Designing a nanobody against a Flavobacteriaceae response regulator

The target is a response regulator from Flavobacteriaceae, or possibly one domain of it. The site is mostly helical, with hydrophobic side chains set among charged ones. All structures and binding effects here are computed predictions, and none has been measured in a laboratory.

Target: MGKIAIIDDNLFFRKITFHLLKKTGVTEDNILMFENGKEAFEYIIKNIKNKNLLPELILLDLNMPIVTGWKFLSLFRIVNEKHNYNPQIYILTSSVDHKDISRAKSIHEVNGYLIKPIKTNDLNDLLKKSELKINVPE

Starting nanobody: QVQLVESGGGLVRPGGSLRLSCAASGSIFKPDDMGWYRQAPGKQRELVARIYDIFVTEYADSVKGRFTISRDNAKNAVYLQMNSLKPEDTAVYYCNAEVVGDDLDEYWGQGTQVTVSS

Predicted structure:
């Protein structure tokens, strides 16, 4: 089963994204929610040898305490290299700063940059592009 | 040029403890992760422990609960506390560091011998 991670310290946006995922047909058991980058990174390292527990798609906020979205991405390159784990990563953030957008475009592991709140159509397109092994409505 | 220098290896009896240290020298160096690998005679080099920045640790199953990795970013230093040592822990221990840039750059120390023997 393909899992989807929401990494966002804002409860409001985390809940909105969760409900939108459920509306697209993603089952609740396939949605992982993390309040910051450290929590998410710990989960990934703990489960790195069990690929069916790992997210295939990550929706990543930039502005988070402890481990920011940028720090998460930097550390994640080490995980990709050492463990051959290459999920789809989309930045989903409130930031419209062109410096953040330009920086995200320069990062090979980032598959897209989306502005919160995400719209249902954008989420459906993203799930389709990610080729997840979960039921995705047309 | 960055140079990683290990210390703290030696001979210890089974059940004993050692603390390995590794510090970077040379230019300004801010690795994204640091860690310890080991290689016993006739065996492949294997991960012992890795610490991602200062936040998240990873351990080989064979050392969980006995070894603890820690890091001091201000000193660019990493430490490995090794408790309850066993003869099978006998190896050369290598410090490792990685820098995330355009590429993933890897740095290795020269190694320090750890021998666990009666």
């Amino acid at each position: 089963m393909g899992k989807i991670a929401i990494i966002d310290d804002n409860l409001f946006f985390r809940k909105i994204t969760f409900h939108l995922l459920k509306k697209t047909g993603v089952t609740e058991d396939n949605i992982l929610m993390f309040e910051n980058g450290k929590e998410a990174f710990e989960y990934i390292i703990k489960n790195i040898k069990n690929k069916n527990l790992l997210p295939e798609l990550i929706l990543l906020d930039l502005n988070m305490p402890i481990v920011t979205g940028w720090k998460f991405l930097s550390l994640f390159r080490i995980v990709n290299e050492k463990h051959n784990y290459n999920p789809q990563i989309y930045i989903l953030t409130s930031s419209v700063d062109h410096k953040d957008i330009s920086r995200a475009k320069s990062i090979h592991e980032v598959n897209g940059y989306l502005i919160k709140p995400i719209k249902t159509n954008d989420l459906n397109d993203l799930l389709k592009k990610s080729e997840l092994k979960i039921n995705v409505p047309e | 040029q960055v140079q990683l220098v290990e210390s703290g290896g030696g001979l210890v009896r089974p059940g004993g403890s050692l603390r390995l240290s590794c510090a970077a020298s040379g230019s300004i160096f801010k690795p994204d992760d640091m860690g310890w690998y080991r290689q016993a005679p006739g065996k492949q080099r294997e991960l012992v422990a890795r610490i991602y920045d200062i936040f998240v640790t990873e351990y080989a199953d064979s050392v969980k609960g006995r070894f603890t990795i820690s890091r001091d970013n201000a000193k660019n230093a990493v430490y490995l506390q090794m408790n309850s040592l066993k003869p099978e822990d006998t190896a050369v221990y290598y410090c490792n560091a990685e820098v995330v840039g355009d590429d993933l750059d890897e740095y290795w120390g020269q190694g320090t011998q750890v021998t666990v023997s009666s």

Residues are numbered sequentially along each chain, without an antibody numbering scheme. Each step makes replacements in the binder and compares the variant with the running best, initially the starting nanobody.

Step 1. Binder T57, in CDR2, only grazes target I45. Is T57W expected to increase the binder's affinity for the target?

Result: No; a large decrease is expected. No reliable bound structure emerges, so the new contacts are unknown. Tryptophan may be too bulky here, or may disturb the neighbouring CDR2 residues that meet the target.

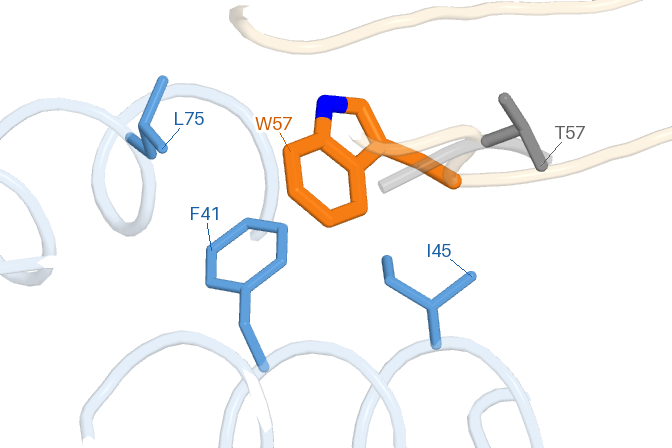
T57W laid onto the earlier pose near target F41, I45 and L75, with the old side chain gray, the new one orange and target residues blue. In every panel, a dashed line is a polar contact in that particular model; some don't hold up in repeat predictions, and the text doesn't count them.

Step 2. Binder Y52, in CDR2, rests against target F41, I45, L75, I78 and V79. If Y52V were the only difference from the running best, would binding remain the same?

Result: No, it is predicted to decrease sharply. The variant cannot be placed on the target with confidence. Valine is hydrophobic but probably too short to cover this patch as the tyrosine ring does.

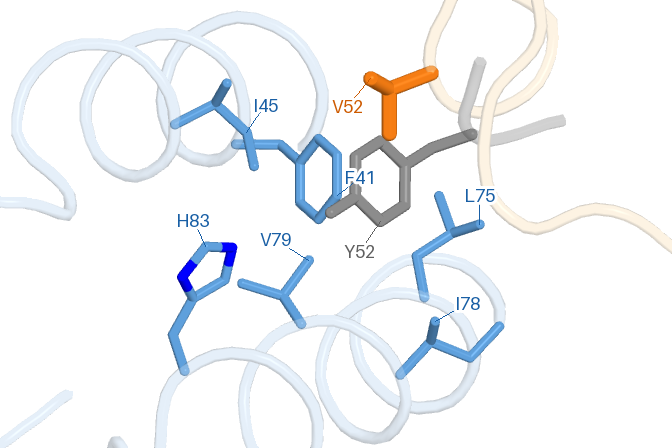
Y52V with target F41, I45, L75, I78, V79 and H83.

Step 3. Binder F55, in CDR2, lies against target K38, I66 and V67, while binder D103, in CDR3, brushes target R77. What is the best estimate of whether F55H/D103Y strengthens, weakens or preserves binding?

Result: It weakens binding greatly, by this estimate. No dependable complex is found. One replacement makes a ring more polar and the other trades a charge for bulk, but their effects cannot be separated.

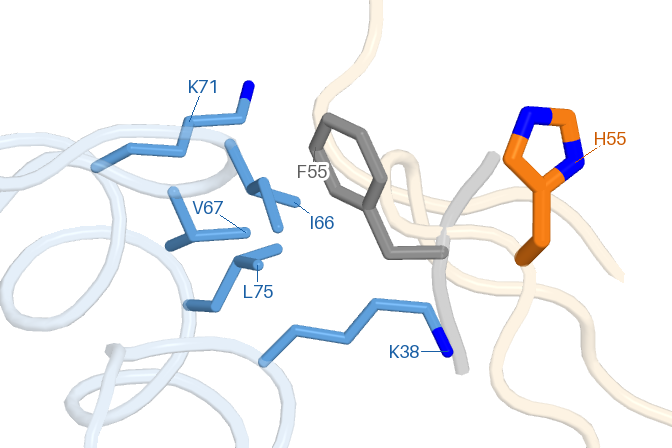
F55H with target K38, I66, V67, K71 and L75.

Step 4. Binder Y52 covers the target's hydrophobic patch around F41 and I78. Would the Y52G variant be a stronger or a weaker candidate for binding?

Result: Much weaker, the prediction suggests. Its position on the target is uncertain. Glycine removes the side chain and loosens the backbone, and the result, like that for valine, suggests that this patch needs a large side chain.

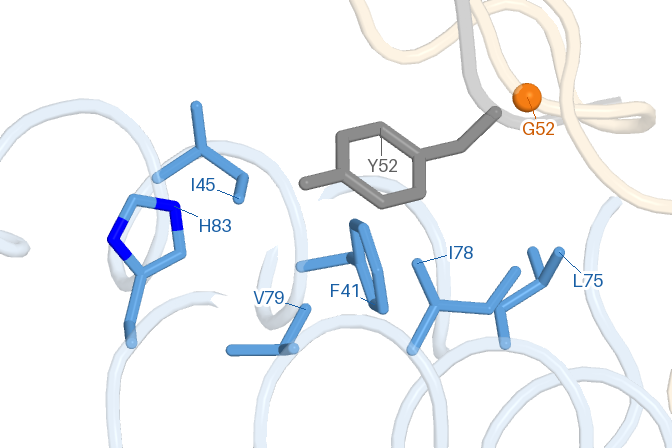
Y52G laid onto the earlier pose, with target F41, I45, L75, I78, V79 and H83.

Step 5. In the binder's CDR3, D102 makes a backbone hydrogen bond to target R77, which D103 only skims. Should we expect D102E/D103E to leave binding intact, or change it?

Result: Leave it about intact, as modelled. E102 keeps the hydrogen bond and E103 stays marginal. Both charges are conserved, and a backbone bond probably cares little about side-chain length. The running best is unchanged.

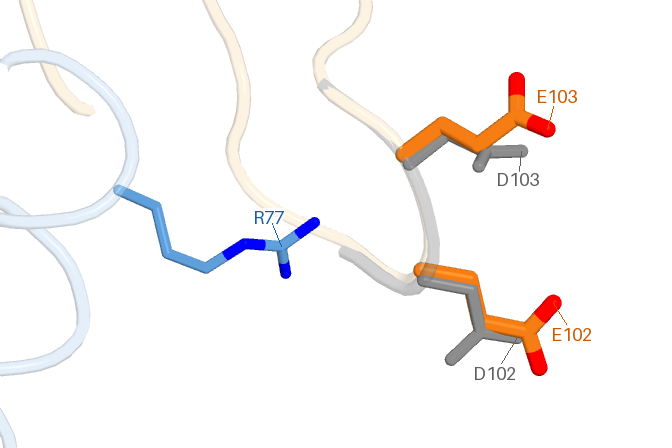
D102E/D103E with target R77.

Step 6. Binder E106, in CDR3, forms a salt bridge with target K82. Is E106Q expected to increase affinity?

Result: No; essentially no change is expected. The neutral glutamine loses the bridge and keeps only slight contact with K82. That bridge seems dispensable, perhaps because binder E98 also pairs with this lysine. The starting nanobody remains the running best.

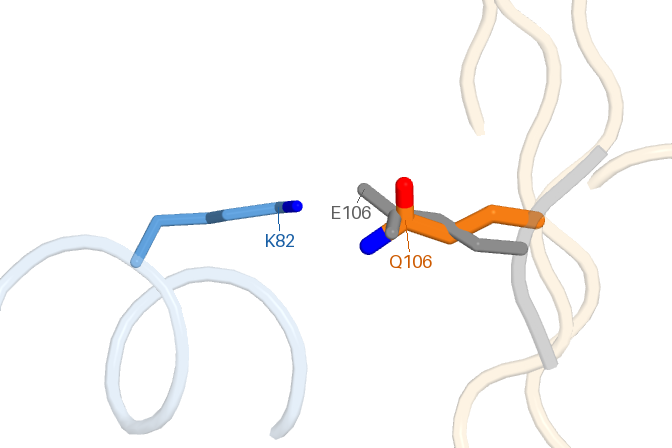
E106Q with target K82.

Step 7. In CDR2, binder F55 contacts target K38, I66 and V67, and binder V56 nestles against target F41, E42 and I45. If F55M/V56R were the only difference from the running best, would binding remain the same?

Result: No, the computed binding falls steeply. No trustworthy arrangement is obtained. Although arginine could in principle pair with E42, it may be too long and charged to sit against F41 and I45. The methionine could also contribute.

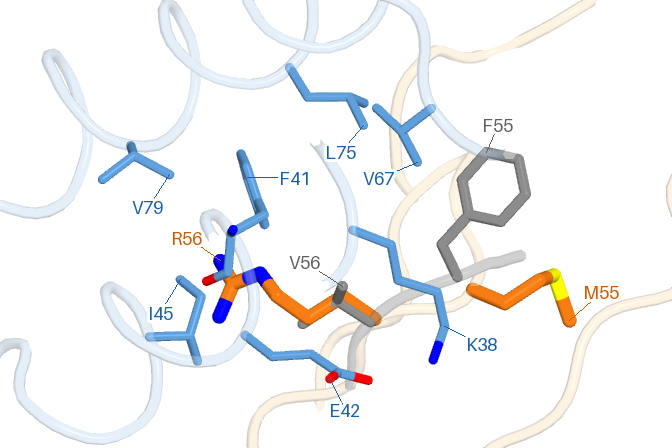
F55M/V56R laid onto the earlier pose, with target K38, F41, E42, I45, V67, L75 and V79.

Step 8. Beside binder Y52 on the hydrophobic patch, binder D53 forms a salt bridge with target K71 and touches L75. By our best estimate, does Y52S/D53Y strengthen, weaken or preserve binding?

Result: It is estimated to weaken binding severely. The modelling settles on no convincing complex. A tyrosine next door apparently cannot make up for the ring lost at 52, though removing the acid that pairs with K71 may also matter.

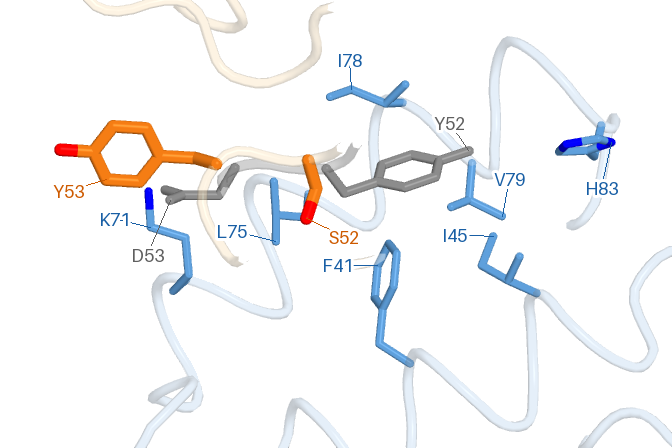
Y52S/D53Y laid onto the earlier pose, with target F41, I45, K71, L75, I78, V79 and H83.

Step 9. Binder R50, in CDR2, leans on target K82 despite their shared positive charge, and binder Y52 occupies the hydrophobic patch. Would R50Y/Y52N make a stronger or a weaker candidate?

Result: A far weaker one, according to the prediction. No bound position can be trusted. Putting small, polar asparagine at 52 could account for this, so the step says little about whether relieving the like-charge contact helps.

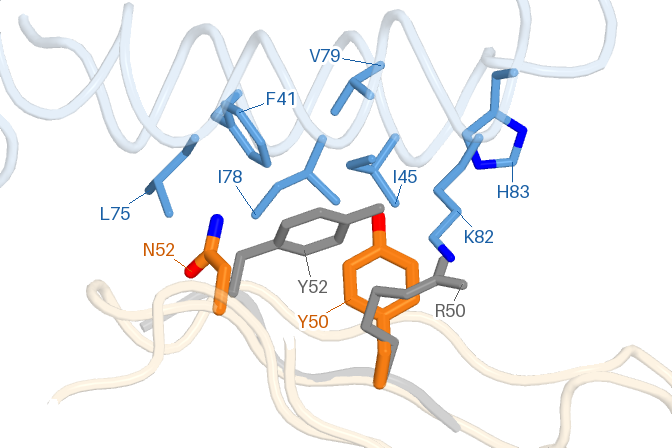
R50Y/Y52N laid onto the earlier pose, with target F41, I45, L75, I78, V79, K82 and H83.

Step 10. Binder R50 and E106 both meet target K82, one with like charge and the other through a salt bridge. Should we expect R50L/E106G to leave binding intact, or change it?

Result: Change it, much for the worse in the model. The complex is poorly defined. Since E106Q is tolerated, losing that bridge is unlikely to be the whole cause. Arginine may have a useful structural role, or glycine may make CDR3 too flexible.

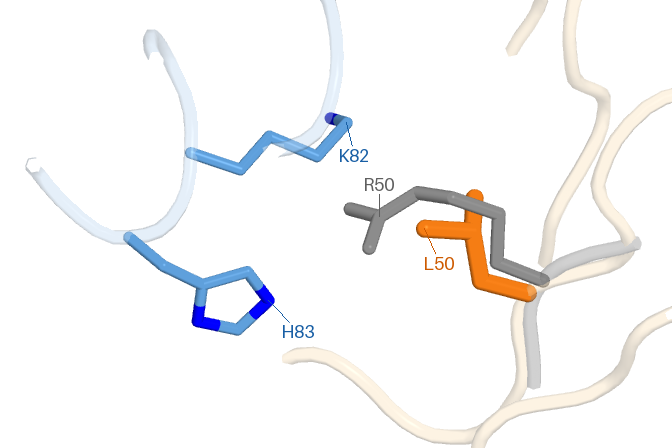
R50L with target K82 and H83.

Step 11. Binder F55 sets its ring against target K38, I66 and V67. Is F55S expected to increase affinity?

Result: Yes, an increase is expected, and F55S joins the running best. Serine itself hardly reaches K38, but neighbouring binder I54 gains contacts with target K38, F41 and V67, while Y52 gives up L75 and V79. A small side chain probably lets CDR2 settle differently, with isoleucine taking over the packing. The earlier variants with histidine or methionine here kept more bulk, but each also carried another replacement.

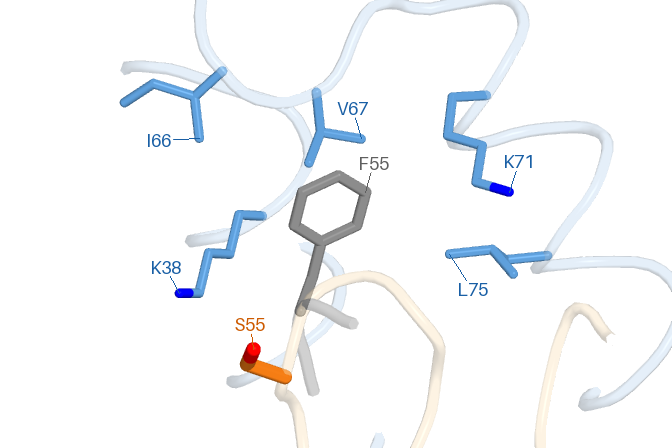
F55S with target K38, I66, V67, K71 and L75.

Step 12. Binder E58, in CDR2, lies along target I45 and hydrogen-bonds to H83. If E58D were the only difference from the running best, would binding remain the same?

Result: No, it is predicted to decrease. Aspartate keeps the charge and the I45 contact but loses the hydrogen bond. Being one carbon shorter, it probably cannot reach H83.

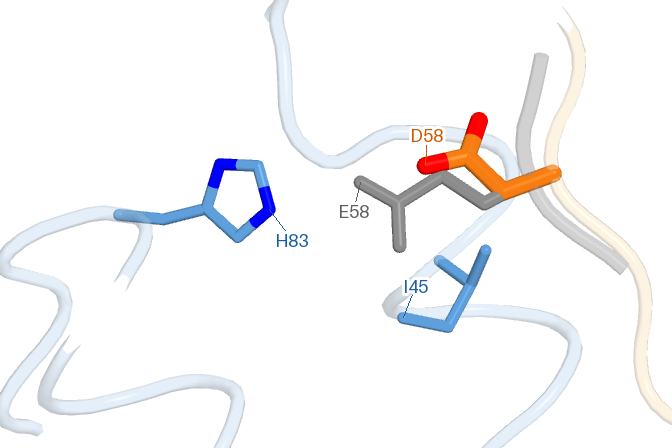
E58D with target I45 and H83.

Step 13. In CDR3, binder V100 sits against target S74, R77 and I78, and binder D103 is at the fringe of R77. What is our best estimate of whether V100S/D103G strengthens, weakens or preserves binding?

Result: It roughly preserves binding, by this estimate. S100 exchanges the valine's packing for a hydrogen bond to the backbone of S74, G103 stays peripheral, and binder I54 loses contact with target K71. The new bond may offset the lost packing. Neither replacement is carried forward.

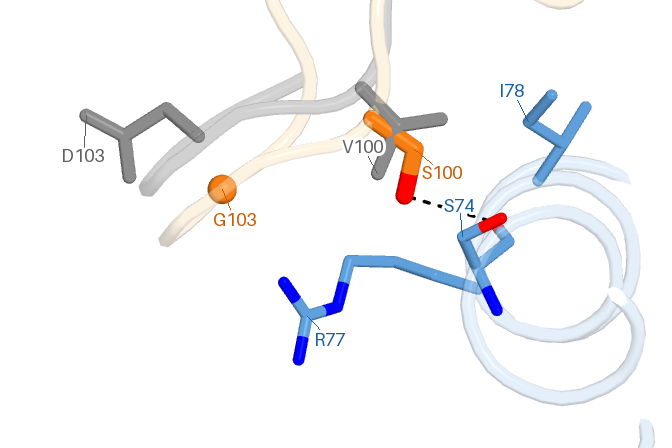
V100S/D103G with target S74, R77 and I78.

Step 14. In the running best, binder D32 in CDR1 forms a salt bridge with target K71, and binder E98 in CDR3 forms one with K82. Would the D32N/E98I variant be a stronger or a weaker candidate?

Result: Much weaker, as computed. It finds no reliable place on the target. Removing both acids probably costs valuable pairing with the lysines, though either replacement could be chiefly responsible.

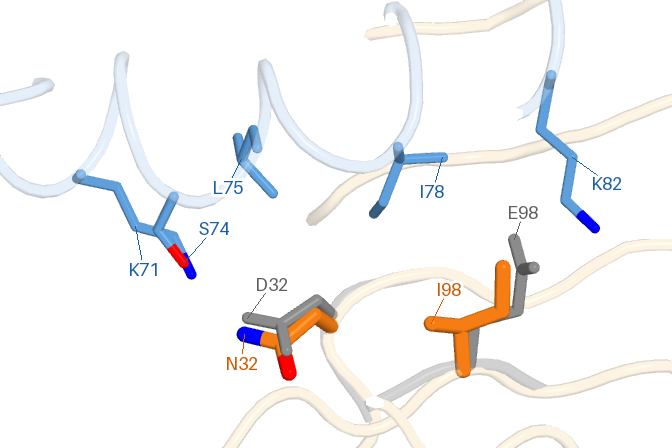
D32N/E98I laid onto the earlier pose, with target K71, S74, L75, I78 and K82.

Step 15. Binder E58 touches target I45 and accepts a hydrogen bond from H83. Should we expect E58F to leave binding intact, or change it?

Result: Change it, with a large predicted loss. No credible complex results. Phenylalanine might suit I45, but it cannot make the same hydrogen bond and may crowd the site. Together with E58D, this suggests that both reach and polarity matter.

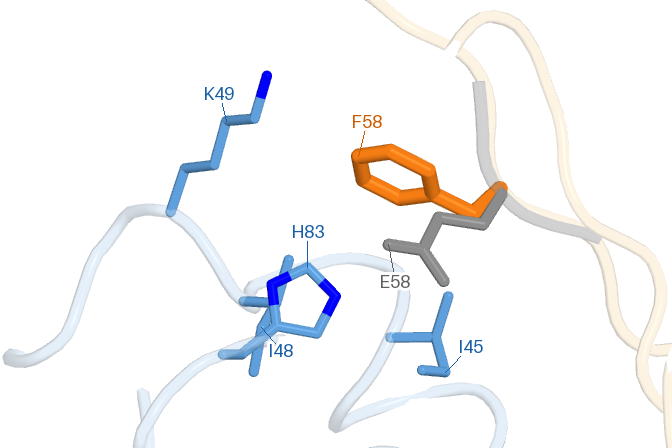
E58F laid onto the earlier pose, with target I45, I48, K49 and H83.

Step 16. Binder D33, in CDR1, presses against target I78, and binder G101, in CDR3, makes a backbone hydrogen bond to target R77. Is D33A/G101D expected to increase affinity?

Result: Yes, a gain is expected, and both replacements enter the running best. A33 only grazes I78, D101 has faint contact with R77 in place of the hydrogen bond, and binder E98 now packs against I78. Removing a charge beside hydrophobic I78 may help, as may adding one near positive R77, but neither replacement is tested alone.

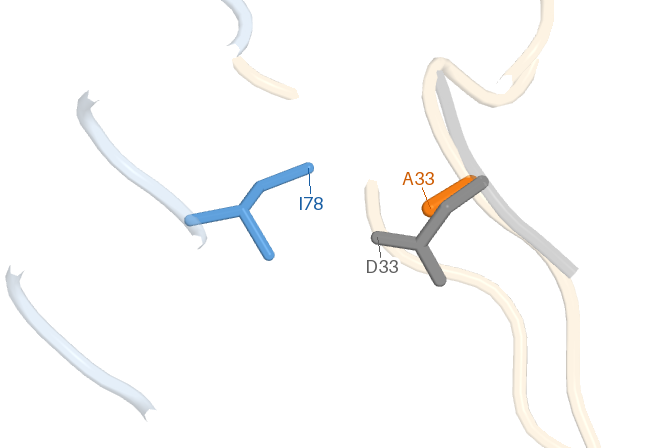
D33A with target I78.

The overall best is D33A/F55S/G101D. It is predicted to bind far better than the starting nanobody, and its interface is modelled with confidence.

Final nanobody: QVQLVESGGGLVRPGGSLRLSCAASGSIFKPDAMGWYRQAPGKQRELVARIYDISVTEYADSVKGRFTISRDNAKNAVYLQMNSLKPEDTAVYYCNAEVVDDDLDEYWGQGTQVTVSS

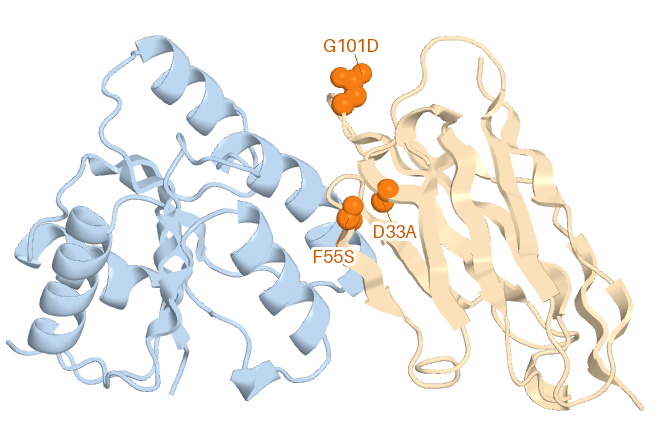
The final complex, with the target pale blue, the binder pale orange and the side chains that differ from the start as orange spheres.

For this target, the predictions favor a hydrophobic core supplied by CDR2. Binder Y52 covers target F41, I45 and I78, and every variant with a smaller residue there fares far worse. Binder I54 and V56 extend the packing around target K38 and F41, apparently helped by a small serine at 55.

Around that core, the predictions favor acidic side chains: binder E58, long enough to reach target H83, D32 and D53 facing K71, and E98 facing K82. Framework D61 also pairs with target K49, though it goes untested. Binder A33 and D101 are favored as a pair, while positions 100, 102, 103 and 106 tolerate some change.

The predictions argue against shrinking Y52, putting tryptophan at 57, shortening E58 or making it aromatic, and removing the acids at 32 and 98 together. Arginine at 56 and replacements of R50 also call for caution, although these fare badly only in combinations that leave the cause open.